# Designing a minibinder against a bacterial globin domain

The starting design was a 68-residue, three-helix minibinder that laid its greasy first helix among the helices of its target, a bacterial globin domain-containing protein. All structures and binding outcomes here came from models, and none was measured.

Target: MLSQKSIDIVKSTAPILKQNGLQITNKMYEIMFSNHPEVKEKFDMSAQADGSQPARLASAIYNYASKIDDLSALKPMVERIANRHVQTHVLPEEYSIVGSSLLQAMQDILGEVITDEVMAAWTEAYQALSDIFIAREHDIYQEQKSVIAP

Starting design: PSSHSLRGLFTVFFLILLYIFSGKNAESARETIELARRMLEEDESFSEADRQDIEDFIEFLEEEIEQQ

The predicted pose of the binder on its target:
Amino acid sequence: MLSQKSIDIVKSTAPILKQNGLQITNKMYEIMFSNHPEVKEKFDMSAQADGSQPARLASAIYNYASKIDDLSALKPMVERIANRHVQTHVLPEEYSIVGSSLLQAMQDILGEVITDEVMAAWTEAYQALSDIFIAREHDIYQEQKSVIAP
Amino acid sequence: PSSHSLRGLFTVFFLILLYIFSGKNAESARETIELARRMLEEDESFSEADRQDIEDFIEFLEEEIEQQ
């Protein structure tokens, strides 16, 4: 559960992350591939992309995180993205790898702005968002296993 | 068909975090669009699928601004 304190901290620090967003994401991928070279292939697919179906991740997550009222309005978007993650064999551990790499990148790029308190708040925000997808992806894996077994 | 990349998806994931927690208003949406466009312009690592994921997010934000 995302505390109001963490929400307030994330809200107050989000603007500086936006100002440095490109540097942060570049650093995030650098850290991730240095510490976890085994995931590089899944993240470093560039040439020969065939215009695969776009994801509407923003709409689904936006409504859920902002309201926390009802997932039914977001279900089609969460379903679409979670199925894509299942098709690519995204594992729950990979969400943790991305999360830790993002948080370290924020600290590396922004330094003293990223206090322990700021770090903790963004950790909670990332985990809340990733938990939604991990839970749905887990259900999709179970559904696929059940369909195949009978 | 099965060619895909997580780089675009997790980049969009990051942009969503920034947008949602900035208060999800027109100003935040415009700032987030600006960041996303800089990423598309300056990061040569994105595949076409990655770019499409980010462009879909931009389109979503443009629709949000229009509704305000």

Along that helix, binder F10, F13, F14 and L17 met mostly hydrophobic side chains. The second helix ran past target K18 and L22, and the third formed a salt bridge with target R84. Mutations always refer to the binder, and each design was built on the running best, initially this sequence.

## Design 1: S3V, H4M, F14M

With S3V, H4M and F14M, predicted affinity sank far below the running best. Binder S3 had only grazed the target and H4 had rested on target T88, whereas F14 had sat among target G21, I24, T25 and L102. Flexible methionine may fill that space less well than a ring, but no dependable pose emerged to check this.

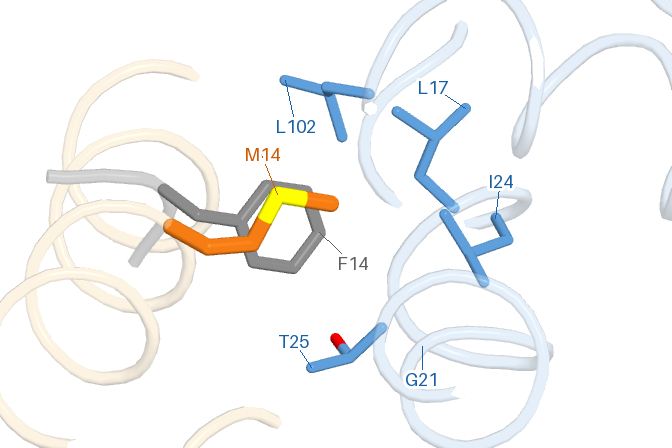
F14M is shown near target G21, I24, T25 and L102, with the old side chain gray, the new one orange and target residues blue. Throughout, dashed lines are the polar contacts of just the one model drawn; the text follows the consensus of the predictions, so the two can differ.

## Design 2: L6A, F13Y, F57Y

Between the running best and the L6A, F13Y, F57Y variant, the better predicted binder was the running best. The variant's placement was uncertain. Alanine removed most of a side chain that had touched target K42, F43 and V90, while F13Y brought a hydroxyl to a largely nonpolar site by target Y126, L129 and F133. Binder F57 had made no consistent contact.

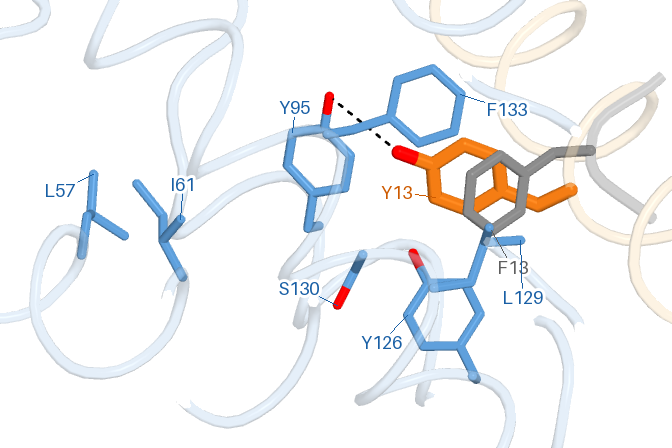
F13Y is shown with target Y95, Y126, L129 and F133.

## Design 3: P1N, F14S, Y19F, D53M

P1N, F14S, Y19F and D53M greatly weakened predicted binding. No reliable complex was obtained. Binder P1 and Y19 had lacked steady contacts, so the likelier costs were shrinking F14 to a polar serine and removing the charge that paired with target R84.

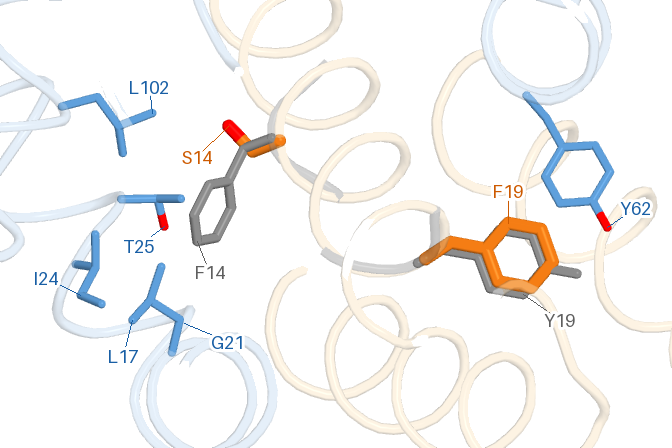
F14S and Y19F are overlaid on the earlier pose, with target G21, I24, T25, Y62 and L102.

## Design 4: K24F, L35Q, F60I

For K24F, L35Q and F60I, the computed verdict was detrimental. Binder K24 had touched target S66, L35 had covered target K18 and G21, and F60 had met target S59 and Y62. Without a trustworthy new pose, the responsible change stayed unclear.

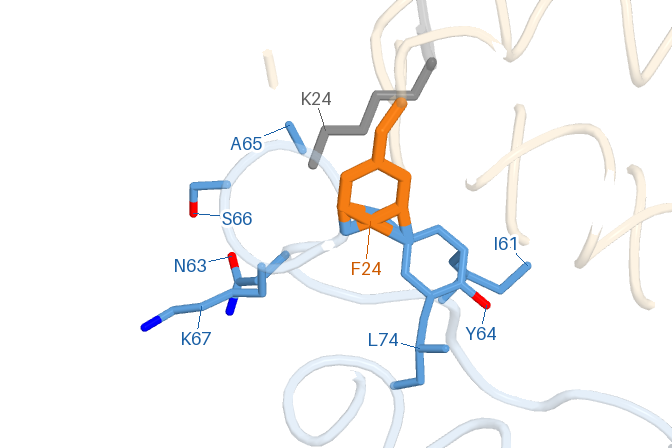
K24F is shown near target Y64, A65 and S66.

## Design 5: L6M, L18F, E42I

The L6M, L18F, E42I variant's modelled affinity fell well below the running best. It found no convincing placement. Binder L6 had lain by target K42 and F43, and E42 by target L22. Binder L18 had fitted against target L17, K18 and W122, where phenylalanine may have been too bulky.

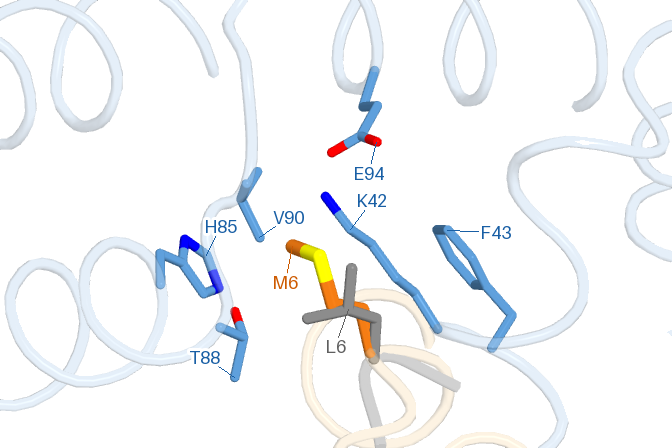
L6M is overlaid on the earlier pose, with target K42, F43 and V90.

## Design 6: F10A, I16L, S45R, E48D

Of the running best and the F10A, I16L, S45R, E48D variant, the variant was predicted to bind far better. The pose shifted. Binder F10 had touched target F43, Y95 and V98; alanine instead sat against target M28, M32 and V98. Binder L16 reached target M77, I81, L129 and F133, where isoleucine had made no steady contact, and positions 45 and 48 stayed disengaged.

Binder L6 let go of target K42 and F43, while binder H4 gained a hydrogen bond to target E94. Removing the ring plausibly let the helix reseat, though no mutation was tested alone. All four were carried forward.

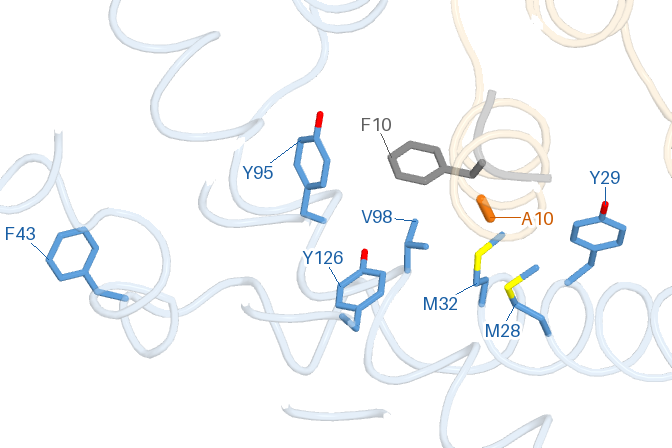
F10A is shown with target M28, M32, F43, Y95 and V98.

## Design 7: R7D, F14I, L17G

R7D, F14I and L17G sharply weakened modelled binding. No pose could be trusted. Short, charged aspartate seemed ill suited to replace arginine against target Y29 and F33, and isoleucine removed the ring beside target L102. Glycine offered target Y126 and L129 no side chain, and it tends to destabilize helices.

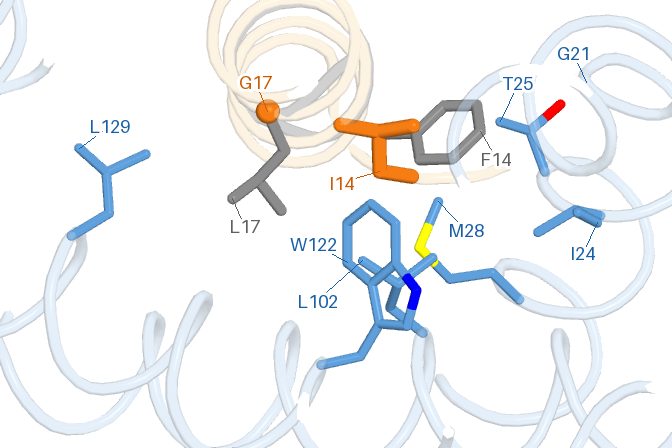
F14I and L17G are overlaid on the earlier pose, with target I24, T25, L102, W122 and L129.

## Design 8: H4F, L6M, L16I, R38Q

H4F, L6M, L16I and R38Q were computed to be detrimental. Binder F4 lost the hydrogen bond to target E94 and I16 lost target I81, either of which could explain the decline. Binder M6 added target V39, and Q38 kept arginine's contact with target L22.

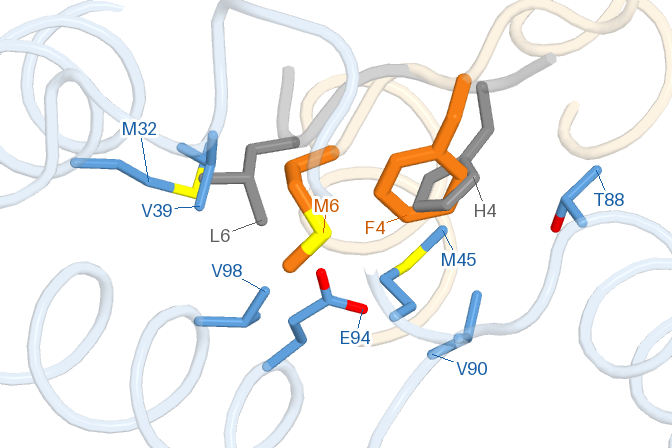
L6M and H4F are shown with target M32, V39, T88, V90 and E94.

## Design 9: L6M, L9M, F14H

With L6M, L9M and F14H, expected affinity dropped far below the running best. The methionines added contacts with target I97 and Y95, respectively, but binder H14 lost target G21, I24 and T25, keeping only L102. A polar ring was probably a poor substitute in this hydrophobic site.

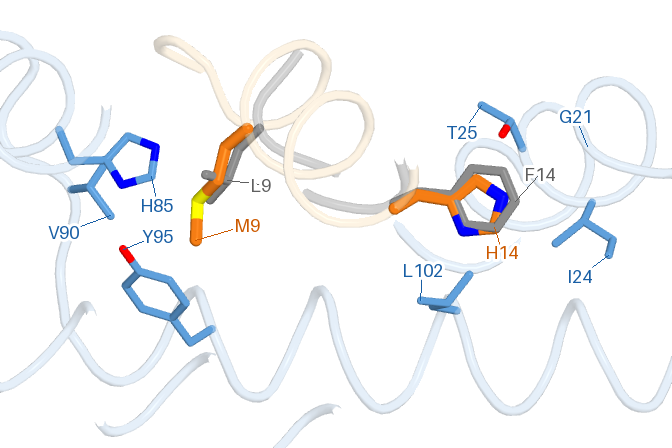
L9M and F14H are shown with target G21, I24, T25, H85, Y95 and L102.

## Design 10: H4K, R7L, F13M

Comparing H4K, R7L and F13M with the running best, the prediction favored the variant. Binder K4 formed a salt bridge with target E94, replacing histidine's hydrogen bond. Binder L7 kept target Y29 and F33 and added M32, a natural setting for leucine. Binder M13 retained most of the ring's partners, and binder L17 gained target W122 and A125. Credit could not be divided, and all three mutations entered the running best.

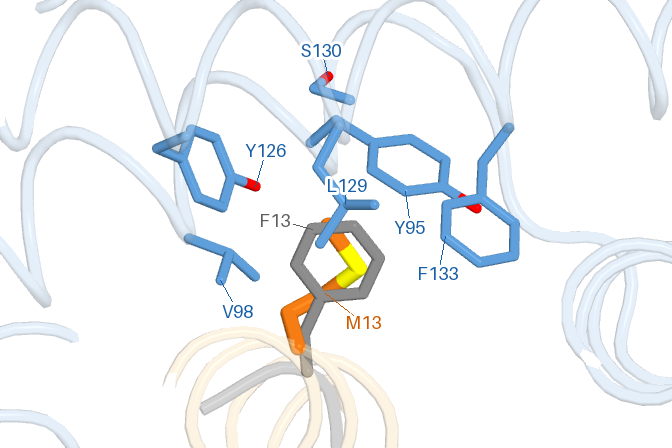
F13M is shown with target Y95, Y126, L129 and F133.

## Design 11: K4F, A10M, L17F, F60L

K4F, A10M, L17F and F60L weakened predicted binding substantially. The salt bridge to target E94 vanished, and binder L60 lost target P76. Binder M10 added target Y29 and F17 added target L102, yet binder M13 slipped off target Y126, suggesting that extra bulk disturbed the helix's fit.

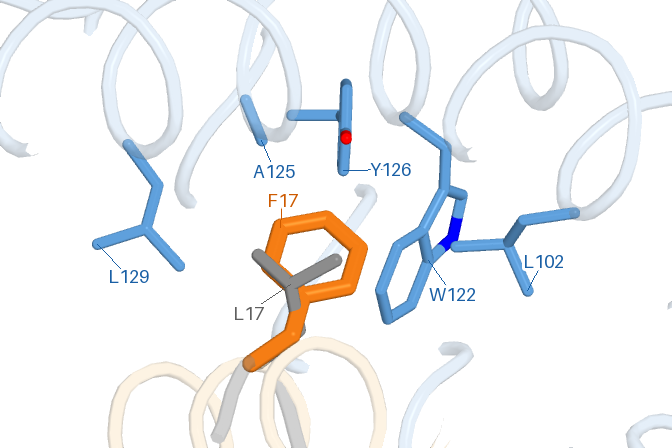
L17F is shown with target L102, W122, A125, Y126 and L129.

## Design 12: A10F, M13F, L16I, R45S

The model judged A10F, M13F, L16I and R45S strongly detrimental. Restoring these starting residues left no credible pose. The returning rings may have crowded the sites by target M28 and Y126. Binder L16 had packed against target M77, and R45 had by now been hydrogen-bonding to target N26.

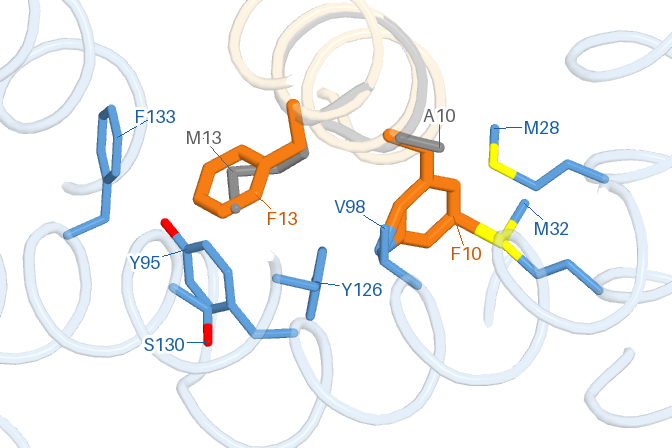
M13F and A10F are shown with target M28, M32, V98, Y126 and F133.

## Design 13: L9N, F21Q, F60R

The L9N, F21Q, F60R variant's predicted affinity ended far beneath the running best. Binder N9 kept target H85 but lost E94, Y95 and V98. Binder Q21 gave up target L2, K11 and A125, touching V10 and W122, while R60 kept phenylalanine's partners. Polar groups probably served these packing sites poorly.

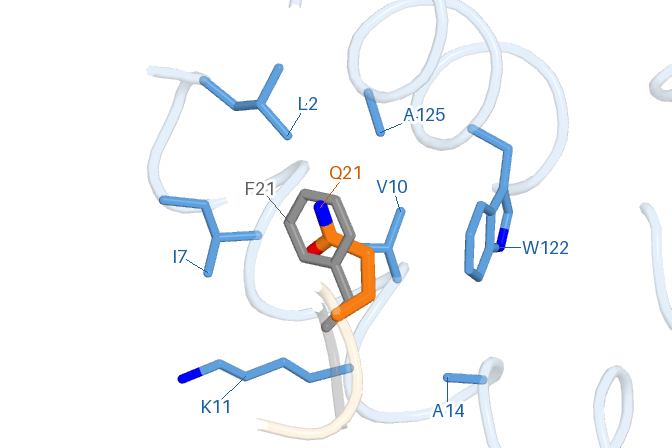
F21Q is shown with target L2, V10, K11, W122 and A125.

## Design 14: A10F, V12I, R45G

Against A10F, V12I and R45G, the running best was much the better predicted binder. Binder F10 reached target T25 and L102 while binder F14 lost target T25, as though the rings competed for room. Binder I12 still touched target I81, but G45 abandoned target N26, Y29 and F33.

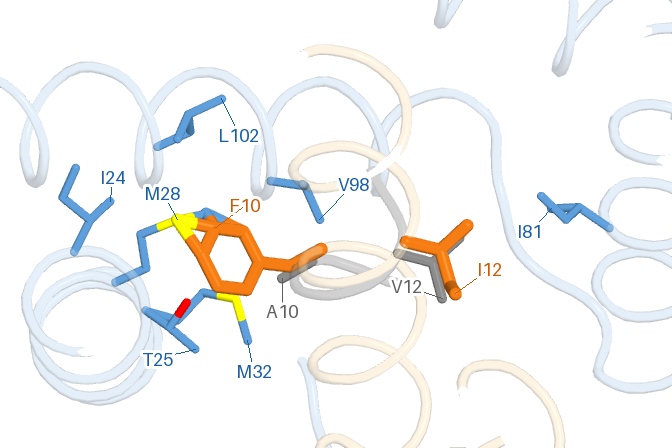
A10F and V12I are shown with target T25, M28, I81, V98 and L102.

## Design 15: M13E, L18R, F21L, M39Y

M13E, L18R, F21L and M39Y severely weakened computed binding. The pose was unreliable. Glutamate would put charge among target Y95, Y126 and F133, and arginine would face like-charged target K18. The other mutations altered packing by target V10 and L22, respectively.

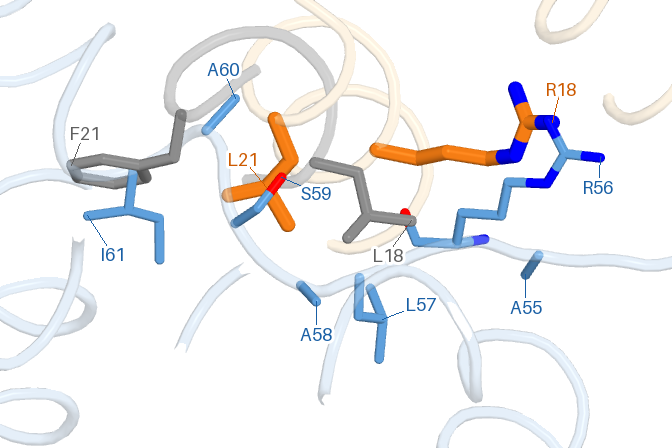
F21L and L18R are shown with target residues A55 through I61.

## Design 16: T11L, R38L, E59W

For T11L, R38L and E59W, the predicted verdict was strongly beneficial. Binder L11 lost threonine's hydrogen bond to target Y29 and only brushed the surface. Binder L38 kept target L22, now with a nonpolar side chain. Binder W59 traded a salt bridge with target R80 for packing against it and target P76.

Tryptophan's broad face suits proline and arginine, and exposed salt bridges often contribute little, but these contacts only partly explained so large a gain. All three mutations were kept.

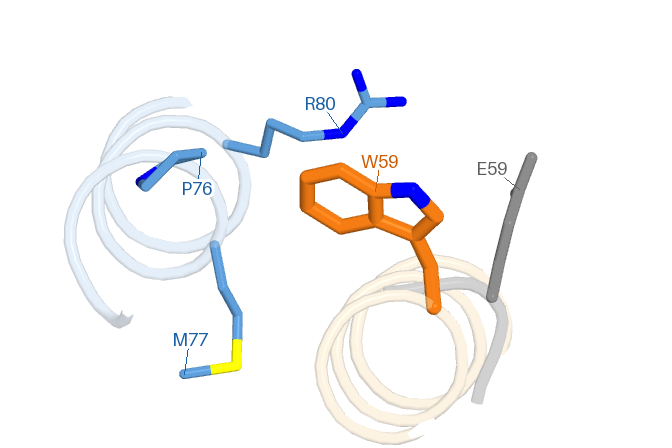
E59W is shown with target P76, M77 and R80.

## Design 17: K4F, L17F, D56E

With K4F, L17F and D56E, modelled affinity lay far below the running best. The pose shifted, and binder F4 lost target H89, V90 and E94. Binder F17 moved from target Y126 and L129 toward V10, L17 and M106. Binder E56, though still acidic, lost aspartate's salt bridges to target R80 and R84.

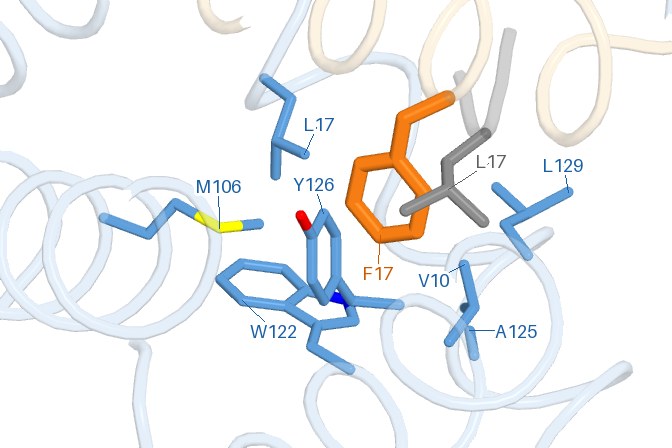
L17F is shown with target V10, L17, M106, W122 and A125.

## Design 18: K4N, A10V, M39L

Of the running best and the K4N, A10V, M39L variant, the running best was predicted to bind far better. Neutral N4 lost the salt bridge to target E94. Binder V10 lost target M32, hinting that even valine was too large, and L39 exchanged target Y29 for L22.

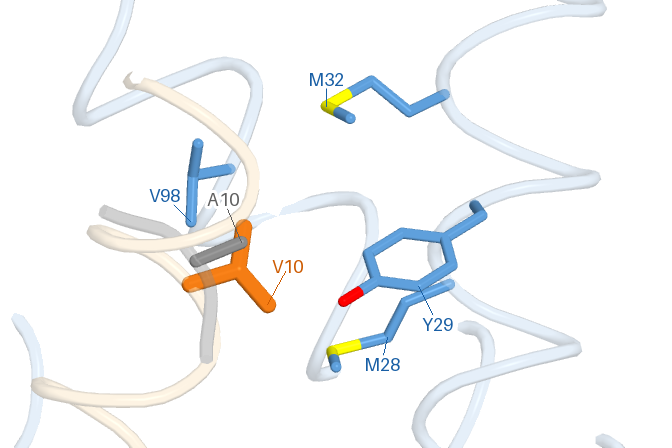
A10V is shown with target M28, Y29, M32 and V98.

## What the target wants from a binder

Design 16 was best overall, with a confidently modelled interface and far better predicted binding than the start. It carried H4K, R7L, F10A, T11L, F13M, I16L, R38L, S45R, E48D and E59W.

Final design: PSSKSLLGLALVMFLLLLYIFSGKNAESARETIELARLMLEEDERFSDADRQDIEDFIWFLEEEIEQQ

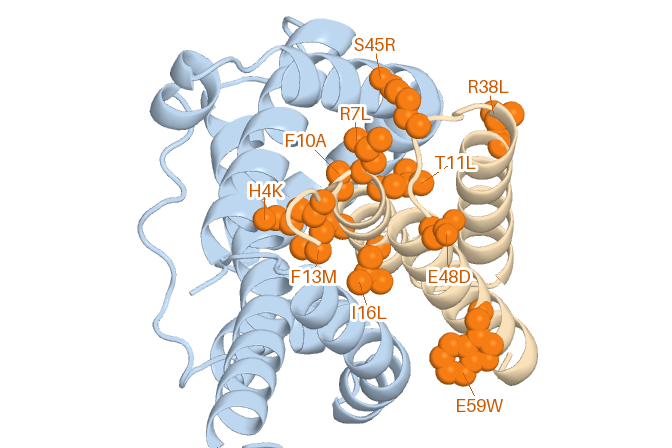
The final complex is shown with the target pale blue, the binder pale orange and side chains changed from the start as orange spheres.

Because mutations came in groups, individual preferences remain inferences. The predictions favor a hydrophobic first helix with carefully sized side chains: small A10 against target M28, M32 and V98, flexible M13 by target Y126 and F133, and aromatic F14 by target I24 and L102. Binder leucines 7, 9, 16, 17 and 18, together with F21, extend that surface.

Around it, the models favor binder K4 paired with target E94, binder E31 with target K18, and binder D53 and D56 with the target's R80 and R84 patch. Binder L38 covers target L22, while binder W59 and F60 cover the helix bearing target P76 and M77.

The predictions argue against enlarging binder position 10, replacing F14 or L17, removing the charge of K4, or putting polar groups into the hydrophobic face. Fit appeared to matter more than added bulk.